# Editing a nanobody against a ParE-like toxin domain

The target is a bacterial ParE-like toxin domain-containing protein, possibly a single domain of it. Its site combines hydrophobic side chains on strands and a loop with charged residues, parts of helices and the C-terminal tail.

Target sequence: MTSDTTREFRRRLAALSPDVRAYARRAYARWMRDPWHPSLQFKTIHQTLPIYSVRIGLHWRAIGVKRDDMIVWFWIGSHKHYDQKVEQLRRTQ

The binder is a nanobody of 115 residues, starting as: EVQLVESGGGLVQTGDSLRLSCAASGSTSNILLMAWFRQAPGKQRELVARVVGGTDKSYADFAKVRFTISRDTAKQTVYLQMSSLRPEDTAVYYCAVLPNVDLYWGQGTQVTVSS

A model of the two together, with the target as the first chain:
Amino acid sequence: MTSDTTREFRRRLAALSPDVRAYARRAYARWMRDPWHPSLQFKTIHQTLPIYSVRIGLHWRAIGVKRDDMIVWFWIGSHKHYDQKVEQLRRTQ
Amino acid sequence: EVQLVESGGGLVQTGDSLRLSCAASGSTSNILLMAWFRQAPGKQRELVARVVGGTDKSYADFAKVRFTISRDTAKQTVYLQMSSLRPEDTAVYYCAVLPNVDLYWGQGTQVTVSS
Repeated sequence: MTSDTTREFRRRLAALSPDVRAYARRAYARWMRDPWHPSLQFKTIHQTLPIYSVRIGLHWRAIGVKRDDMIVWFWIGSHKHYDQKVEQLRRTQ
Repeated sequence: EVQLVESGGGLVQTGDSLRLSCAASGSTSNILLMAWFRQAPGKQRELVARVVGGTDKSYADFAKVRFTISRDTAKQTVYLQMSSLRPEDTAVYYCAVLPNVDLYWGQGTQVTVSS
């Protein structure tokens, strides 16, 4: 499984502290080796659409959409903002 | 901000075909996913079909044989070709798009299939 990033993801990542960017690099390296490693909590977050999240350190997550055998990452943020975004994504209106 | 305009719904007979269209406008440069959902009276909204990128398509079981999703990336328009329509296909059909983390929904178009 491969990955790509959107401009929005890269903008969000660049705005985070150096420590969080380092957490993201380590999570990415682990994900590349084994996407299903338990520490990553790589999972779907929508009942029917192929939208996934992955854990980055203790307090951060990234969100992507699966296309064929690739994830396109489009969002990264704190766990608090992530909970809000997942709720918004799951709304039908 | 993205605006969605659905069209192509109507009243048809069992066995007929319809083509639904959904045109996206506004901030459309990075739409990752386009989809059709439907909601029949008294039922939950359910996925009909989705396309990720231009060509990665998936269908609900009830739609696999009779429905085809397609996307015109130049027009940022998603289509649902429905054939061999049945009364149980009667529903409001909704277009959904994902330009970022937010999922945007159209107003819906009614499809009514009479016996």

Numbering is sequential along each chain and follows no antibody scheme. All structures and changes in binding described here are computed predictions rather than measurements. Each variant is compared with the baseline, the best design so far.

## D56S/N100F

Does the D56S/N100F variant enhance binding? Yes, it is predicted to.

In the binder's CDR2 loop, Asp56 sits close to target Asp68, pairing two negative charges. Ser56 removes that repulsion, keeps the hydrogen bond to the Asp68 backbone and adds one to its side chain. In CDR3, Phe100 only grazes target Phe74, as Asn100 does. Serine is the likelier cause, though this variant cannot separate the two. Both edits enter the baseline.

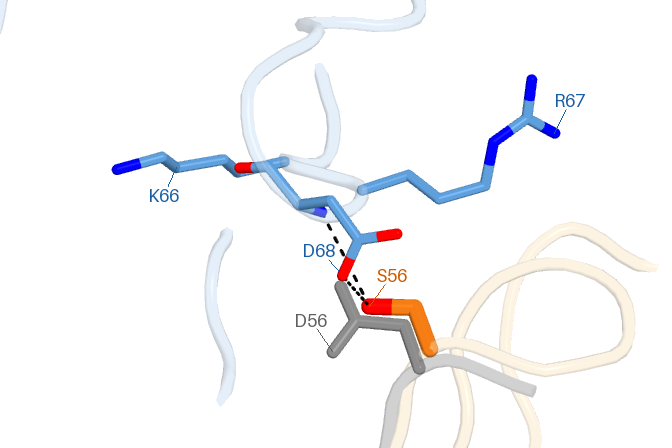
D56S beside target Lys66, Arg67 and Asp68, with the old side chain gray, the new one orange and target residues blue. Here and below, any dashes link polar atoms that lie close in one sampled model; some don't hold up in repeat predictions, and the text doesn't count them.

## L32I/V101L

How is binding affected by L32I/V101L? Very negatively, in the prediction.

Leu32 in CDR1 rests on target Thr6, Val65 and Phe74, and isoleucine loses Thr6. In CDR3, Leu101 reaches target Ile63 but gives up valine's backbone hydrogen bond to target Lys85. The binder's framework also loses hydrogen bonds to the target's tail. Both edits preserve hydrophobicity, so shape is the probable problem. Neither is kept.

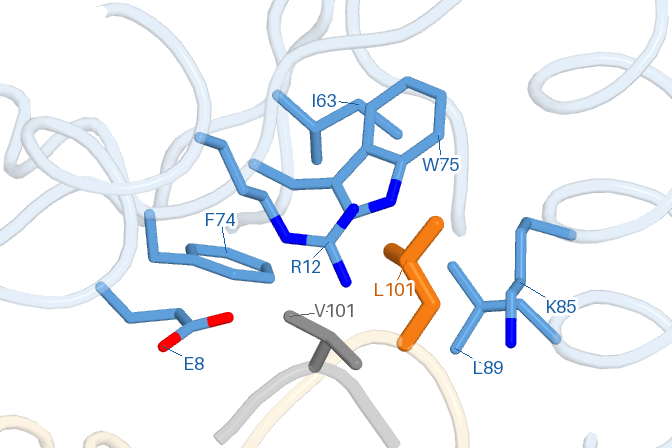
V101L among target Glu8, Arg12, Ile63, Phe74, Trp75, Lys85 and Leu89.

## S56R/L103A

Suppose S56R/L103A were introduced: what would happen to binding? It would probably weaken greatly.

The edits replace Ser56, the partner of target Asp68, and shorten Leu103, which lies against target Leu49. The variant cannot be placed reliably on the target, so its new contacts are unknown. The baseline stands.

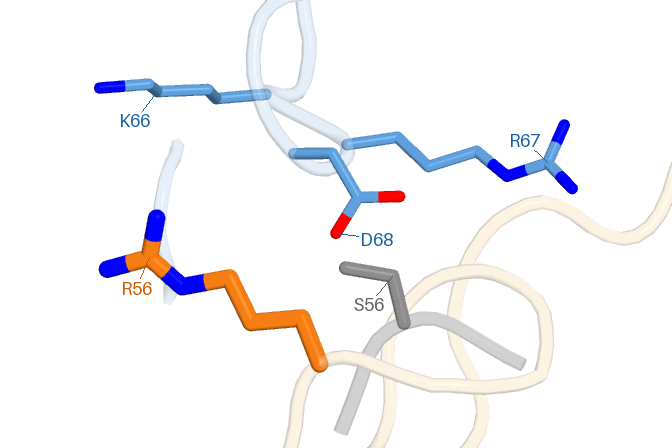
S56R with target Lys66, Arg67 and Asp68.

## L33V/S56R

Would you expect L33V/S56R to help the binder engage the target? No, it should hinder engagement severely.

Binder Leu33 covers target Leu49 and Pro50, which a shorter valine might struggle to reach. Again, no trustworthy model of the complex emerges. S56R is common to both variants, but each also trims a leucine touching target Leu49, so the blame is unresolved. Both edits are dropped.

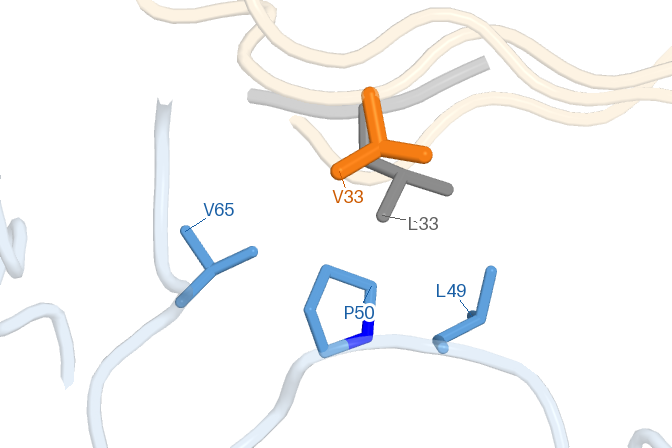
L33V with target Leu49, Pro50 and Val65.

## L32M

Does the L32M variant enhance binding? No, it sharply reduces predicted binding.

Met32 keeps target Val65 but loses Thr6 and Phe74. A new contact between binder Leu98 and target Ile51 does not compensate. This lone edit suggests that branched leucine fills the spot better than a flexible, unbranched chain. Leu32 stays.

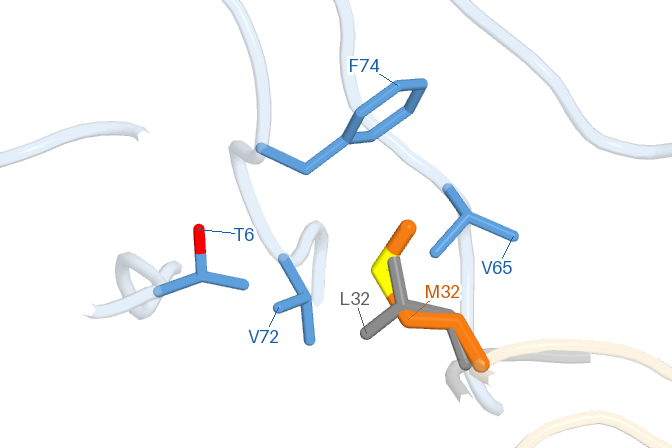
L32M with target Thr6, Val65, Val72 and Phe74.

## G53Y/V101Y

How is binding affected by G53Y/V101Y? Negatively, by a large computed margin.

Binder Gly53 hardly reaches target Arg67, whereas Tyr53 lies against both Arg67 and Val72. Binder Tyr101 keeps valine's contacts and adds target Glu8. However, binder Ser56 loses its hydrogen bond to the target Asp68 backbone, so the added bulk may displace CDR2. The baseline is unchanged.

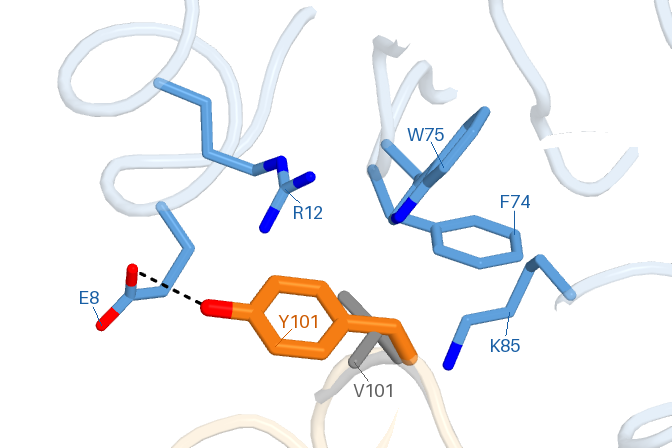
V101Y with target Glu8, Arg12, Phe74, Trp75 and Lys85.

## S58G/F100N

Suppose the binder carried S58G/F100N: what would happen to binding? It would likely improve.

Binder position 100 returns to asparagine, exchanging a faint touch on target Phe74 for contact with target Glu8. A polar amide plausibly suits that acidic neighbor better than a phenyl ring. Neither serine nor glycine at binder position 58 makes lasting target contact, so any effect there is presumably indirect. The pair is adopted, making the baseline D56S/S58G.

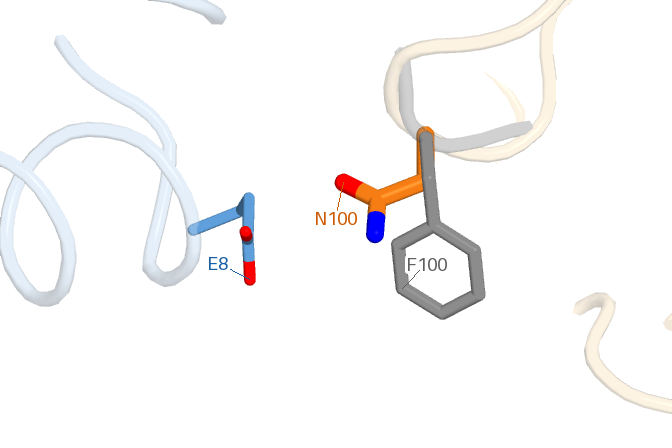
F100N with target Glu8.

## V52L/L103F

Would you expect V52L/L103F to help engagement? No, it should be a major hindrance.

In CDR2, Leu52 adds target Pro50 to valine's contacts with Val65 and Arg67. In CDR3, Phe103 extends beyond target Leu49 to Ile51 and Leu89. Yet binder Leu32 leaves target Val65, and binder Ser56 and Trp105 lose hydrogen bonds to the target backbone. The larger side chains may prop the surfaces apart. Neither is retained.

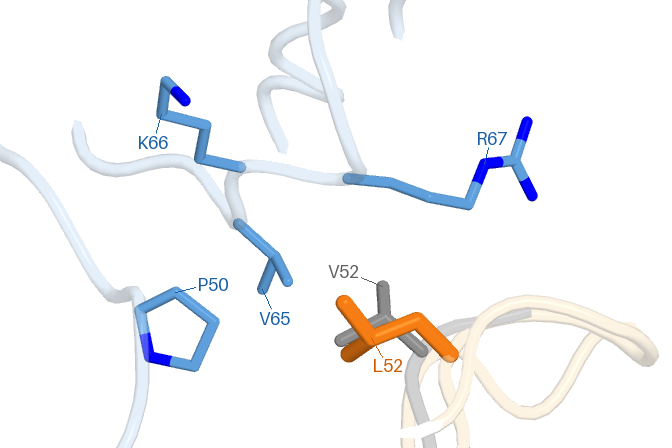
V52L with target Pro50, Val65, Lys66 and Arg67.

## L32H

Does the L32H variant enhance binding? No, it reduces modelled binding.

His32 still meets target Val65 and Phe74 but loses Thr6, and its polar ring probably suits this largely hydrophobic patch less well. Elsewhere, binder Arg45 releases target Thr92, and binder Asn100 leaves target Glu8. The baseline keeps leucine.

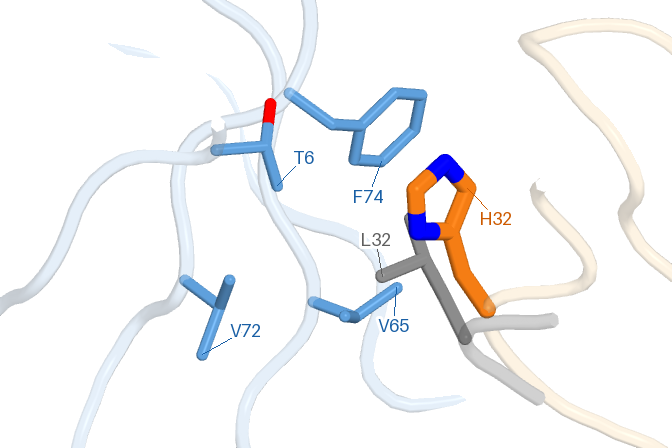
L32H with target Thr6, Val65, Val72 and Phe74.

## V101I

How is binding affected by V101I? Negatively, according to the prediction.

Binder Val101 nestles against target Phe74 and Trp75 while its backbone hydrogen-bonds to target Lys85. Isoleucine, just one carbon larger, retains only a slight touch on Lys85. Contacts with target Thr6 and Thr92 also suffer, suggesting that the extra carbon changes how the binder sits. The edit is discarded.

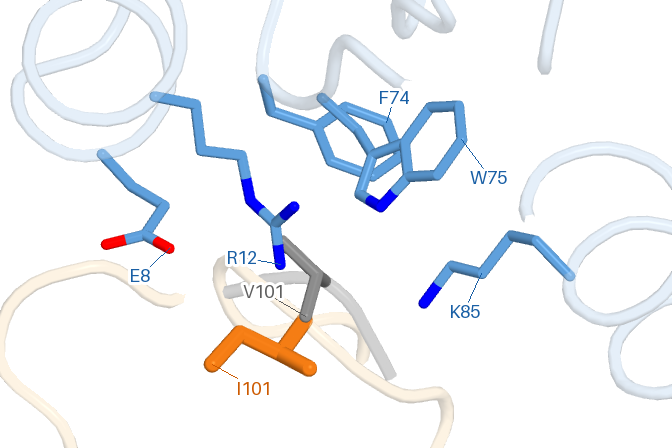
V101I with target Glu8, Arg12, Phe74, Trp75 and Lys85.

## V52A/D102G

Suppose V52A/D102G were introduced: how would binding respond? It would probably become much weaker.

Binder Ala52 keeps target Arg67 but falls short of Val65. In CDR3, Asp102 forms a salt bridge with target Lys85, whereas glycine merely brushes Lys85 and Leu89. Neighboring binder Val101 also comes away from target Phe74 and Trp75. Lost packing and lost charge pairing could both contribute, and the baseline stands.

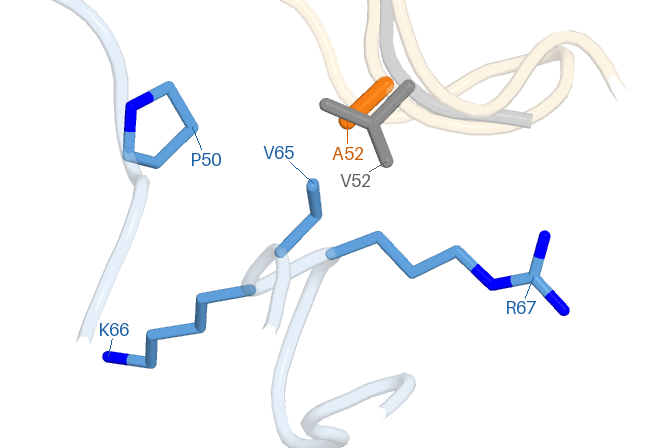
V52A with target Pro50, Val65, Lys66 and Arg67.

## V101F

Would you expect V101F to help the binder engage? No, it should hinder engagement.

Phe101 keeps target Trp75 and the hydrogen bond to Lys85, and leans on target Glu8, Arg12 and Lys85. It loses target Phe74, however, and binder Leu32 loses target Thr6. Exchanging an aromatic neighbor for charged ones seems a poor trade for a nonpolar ring. Val101 remains.

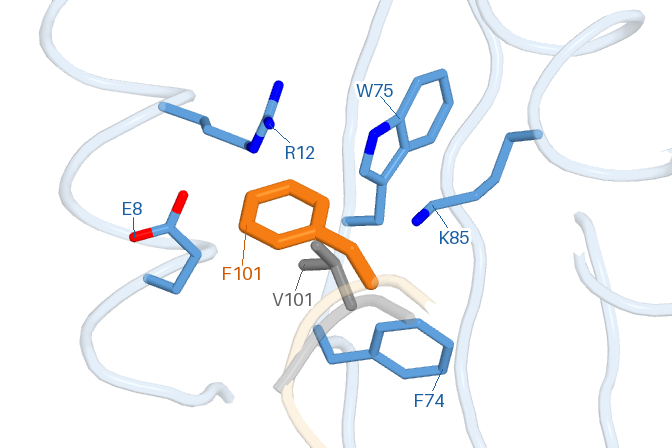
V101F with target Glu8, Arg12, Phe74, Trp75 and Lys85.

## R50H/G53N

Does the R50H/G53N variant enhance binding? No, binding is expected to fall.

Binder His50 touches target Leu49 and Pro50, as arginine does, and binder Asn53 makes fuller contact with target Arg67 than glycine. Binder Ser56 loses its bond to the target Asp68 backbone, as in the variant containing G53Y. This hints that a side chain at position 53 disturbs CDR2, although neither variant isolates it. Both edits are left behind.

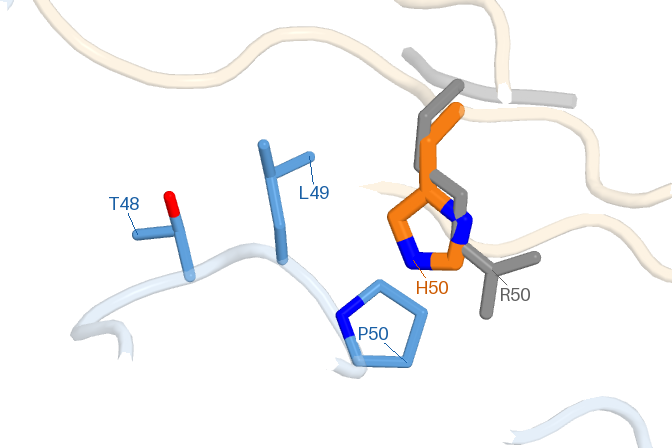
R50H with target Thr48, Leu49 and Pro50.

## L32V/S56Q

How is binding affected by L32V/S56Q? The predicted effect is strongly negative.

The shorter binder Val32 holds target Val65 and Phe74 but misses Thr6. Binder Gln56 lies against target Arg67 and Asp68 without serine's hydrogen bonds, perhaps because its polar group extends too far. Binder Arg45 also separates from target Thr92. The baseline does not change.

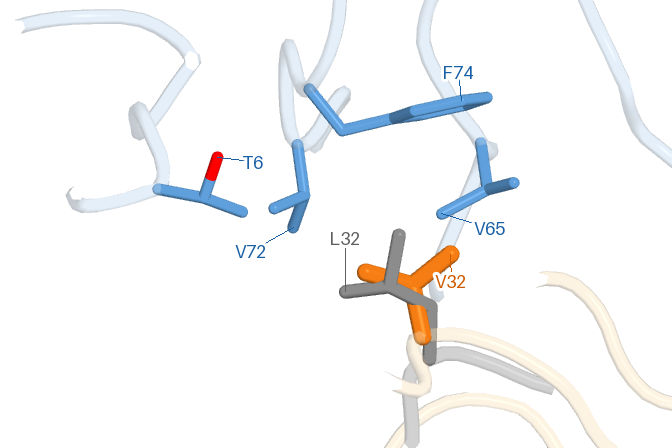
L32V with target Thr6, Val65, Val72 and Phe74.

## P99V

Suppose P99V were introduced: what would happen to binding? It would likely strengthen.

Neither proline nor valine at this CDR3 position touches the target consistently, but binder Leu103 now reaches target Leu89. Removing proline's backbone constraint may let the loop settle better, though the contacts alone do not establish that. P99V joins the baseline.

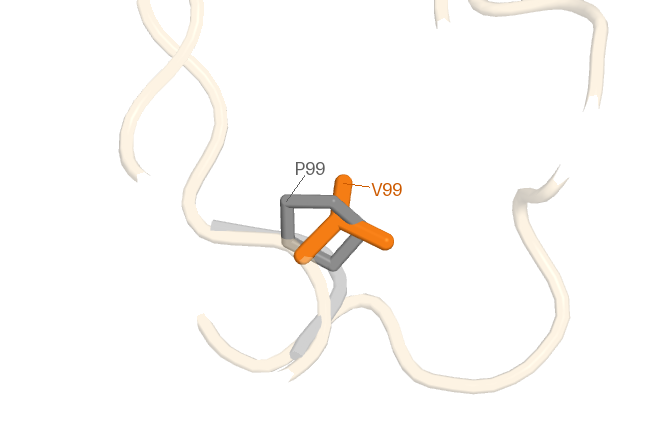
P99V, with no target residue near enough to be drawn.

## R50L/S56R

Would you expect R50L/S56R to help engagement? No, it should get in the way.

Binder Arg56 gains a salt bridge with target Asp68 and contact with target Met70, at the cost of serine's hydrogen bonds. Binder Leu50 keeps target Pro50 but loses Leu49. The attractive charge pair apparently cannot offset these losses, and neither edit is carried forward.

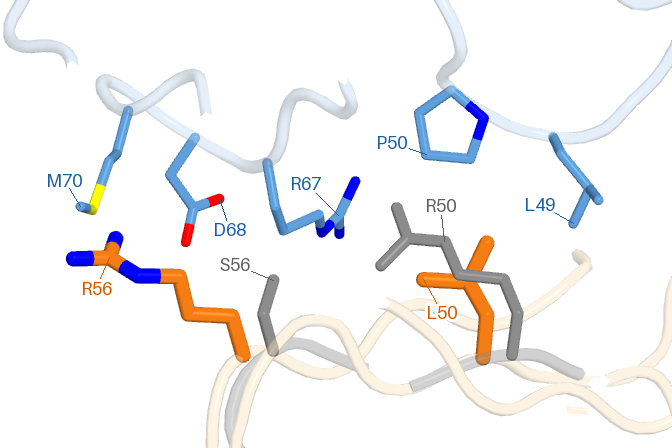
S56R and R50L with target Leu49, Pro50, Arg67, Asp68 and Met70.

## L32Y

Does the L32Y variant enhance binding? No, it lowers computed binding.

Tyr32 preserves leucine's contacts with target Thr6, Val65 and Phe74. Farther away, some packing is gained, but binder Val101 loses its hydrogen bond to target Lys85, and packing against target Glu8 and Thr92 is reduced. Accommodating the ring may shift the binder. The baseline keeps Leu32.

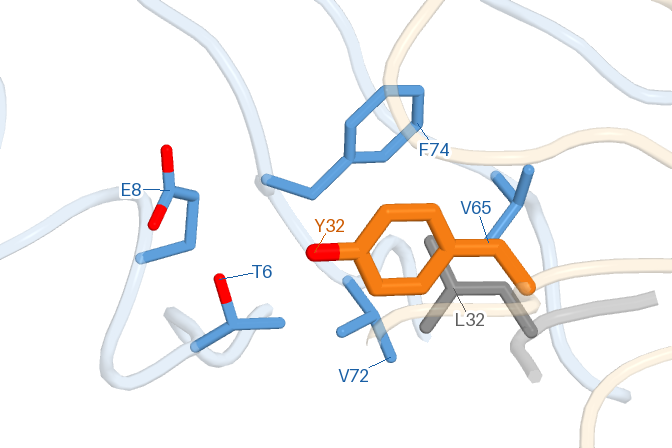
L32Y with target Thr6, Glu8, Val65, Val72 and Phe74.

## D56S/S58G/P99V

The best design overall carries D56S/S58G/P99V. It is predicted to bind far better than the starting design, and its interface is modelled with confidence.

Final sequence: EVQLVESGGGLVQTGDSLRLSCAASGSTSNILLMAWFRQAPGKQRELVARVVGGTSKGYADFAKVRFTISRDTAKQTVYLQMSSLRPEDTAVYYCAVLVNVDLYWGQGTQVTVSS

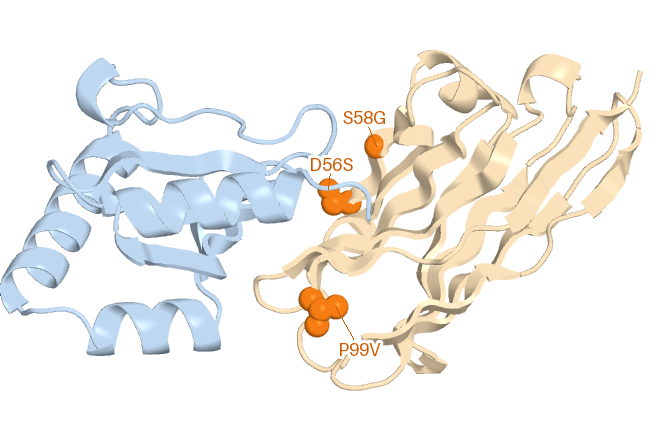
The final complex, with the target pale blue, the binder pale orange and side chains that differ from the start as orange spheres.

## What this target wants from a binder

The predictions favor closely fitted hydrophobic side chains. Binder Leu32, Val52, Leu98 and Val101 cover the target's Val65, Phe74 and Trp75 surface. Binder Leu33, Phe37, Leu47, Arg50 and Leu103 gather around the target loop from Thr48 to Pro50.

They also favor specific polar partners: a small hydrogen-bonding Ser56 for target Asp68, an acidic Asp102 for target Lys85, Asn100 beside target Glu8, and framework Arg45 and Trp105 bonded to the target's tail. Binder Val99 appears to help indirectly, while the contribution of Gly58 is never isolated.

The clearest things to avoid are the tested replacements of binder Leu32 and larger residues at position 101, since even single edits there lower predicted binding. Paired edits argue more tentatively against resizing binder Val52 or Leu103, replacing Arg50 or Gly53, or lengthening Ser56. Extra local contacts often come with losses elsewhere, so judge each edit across the whole interface.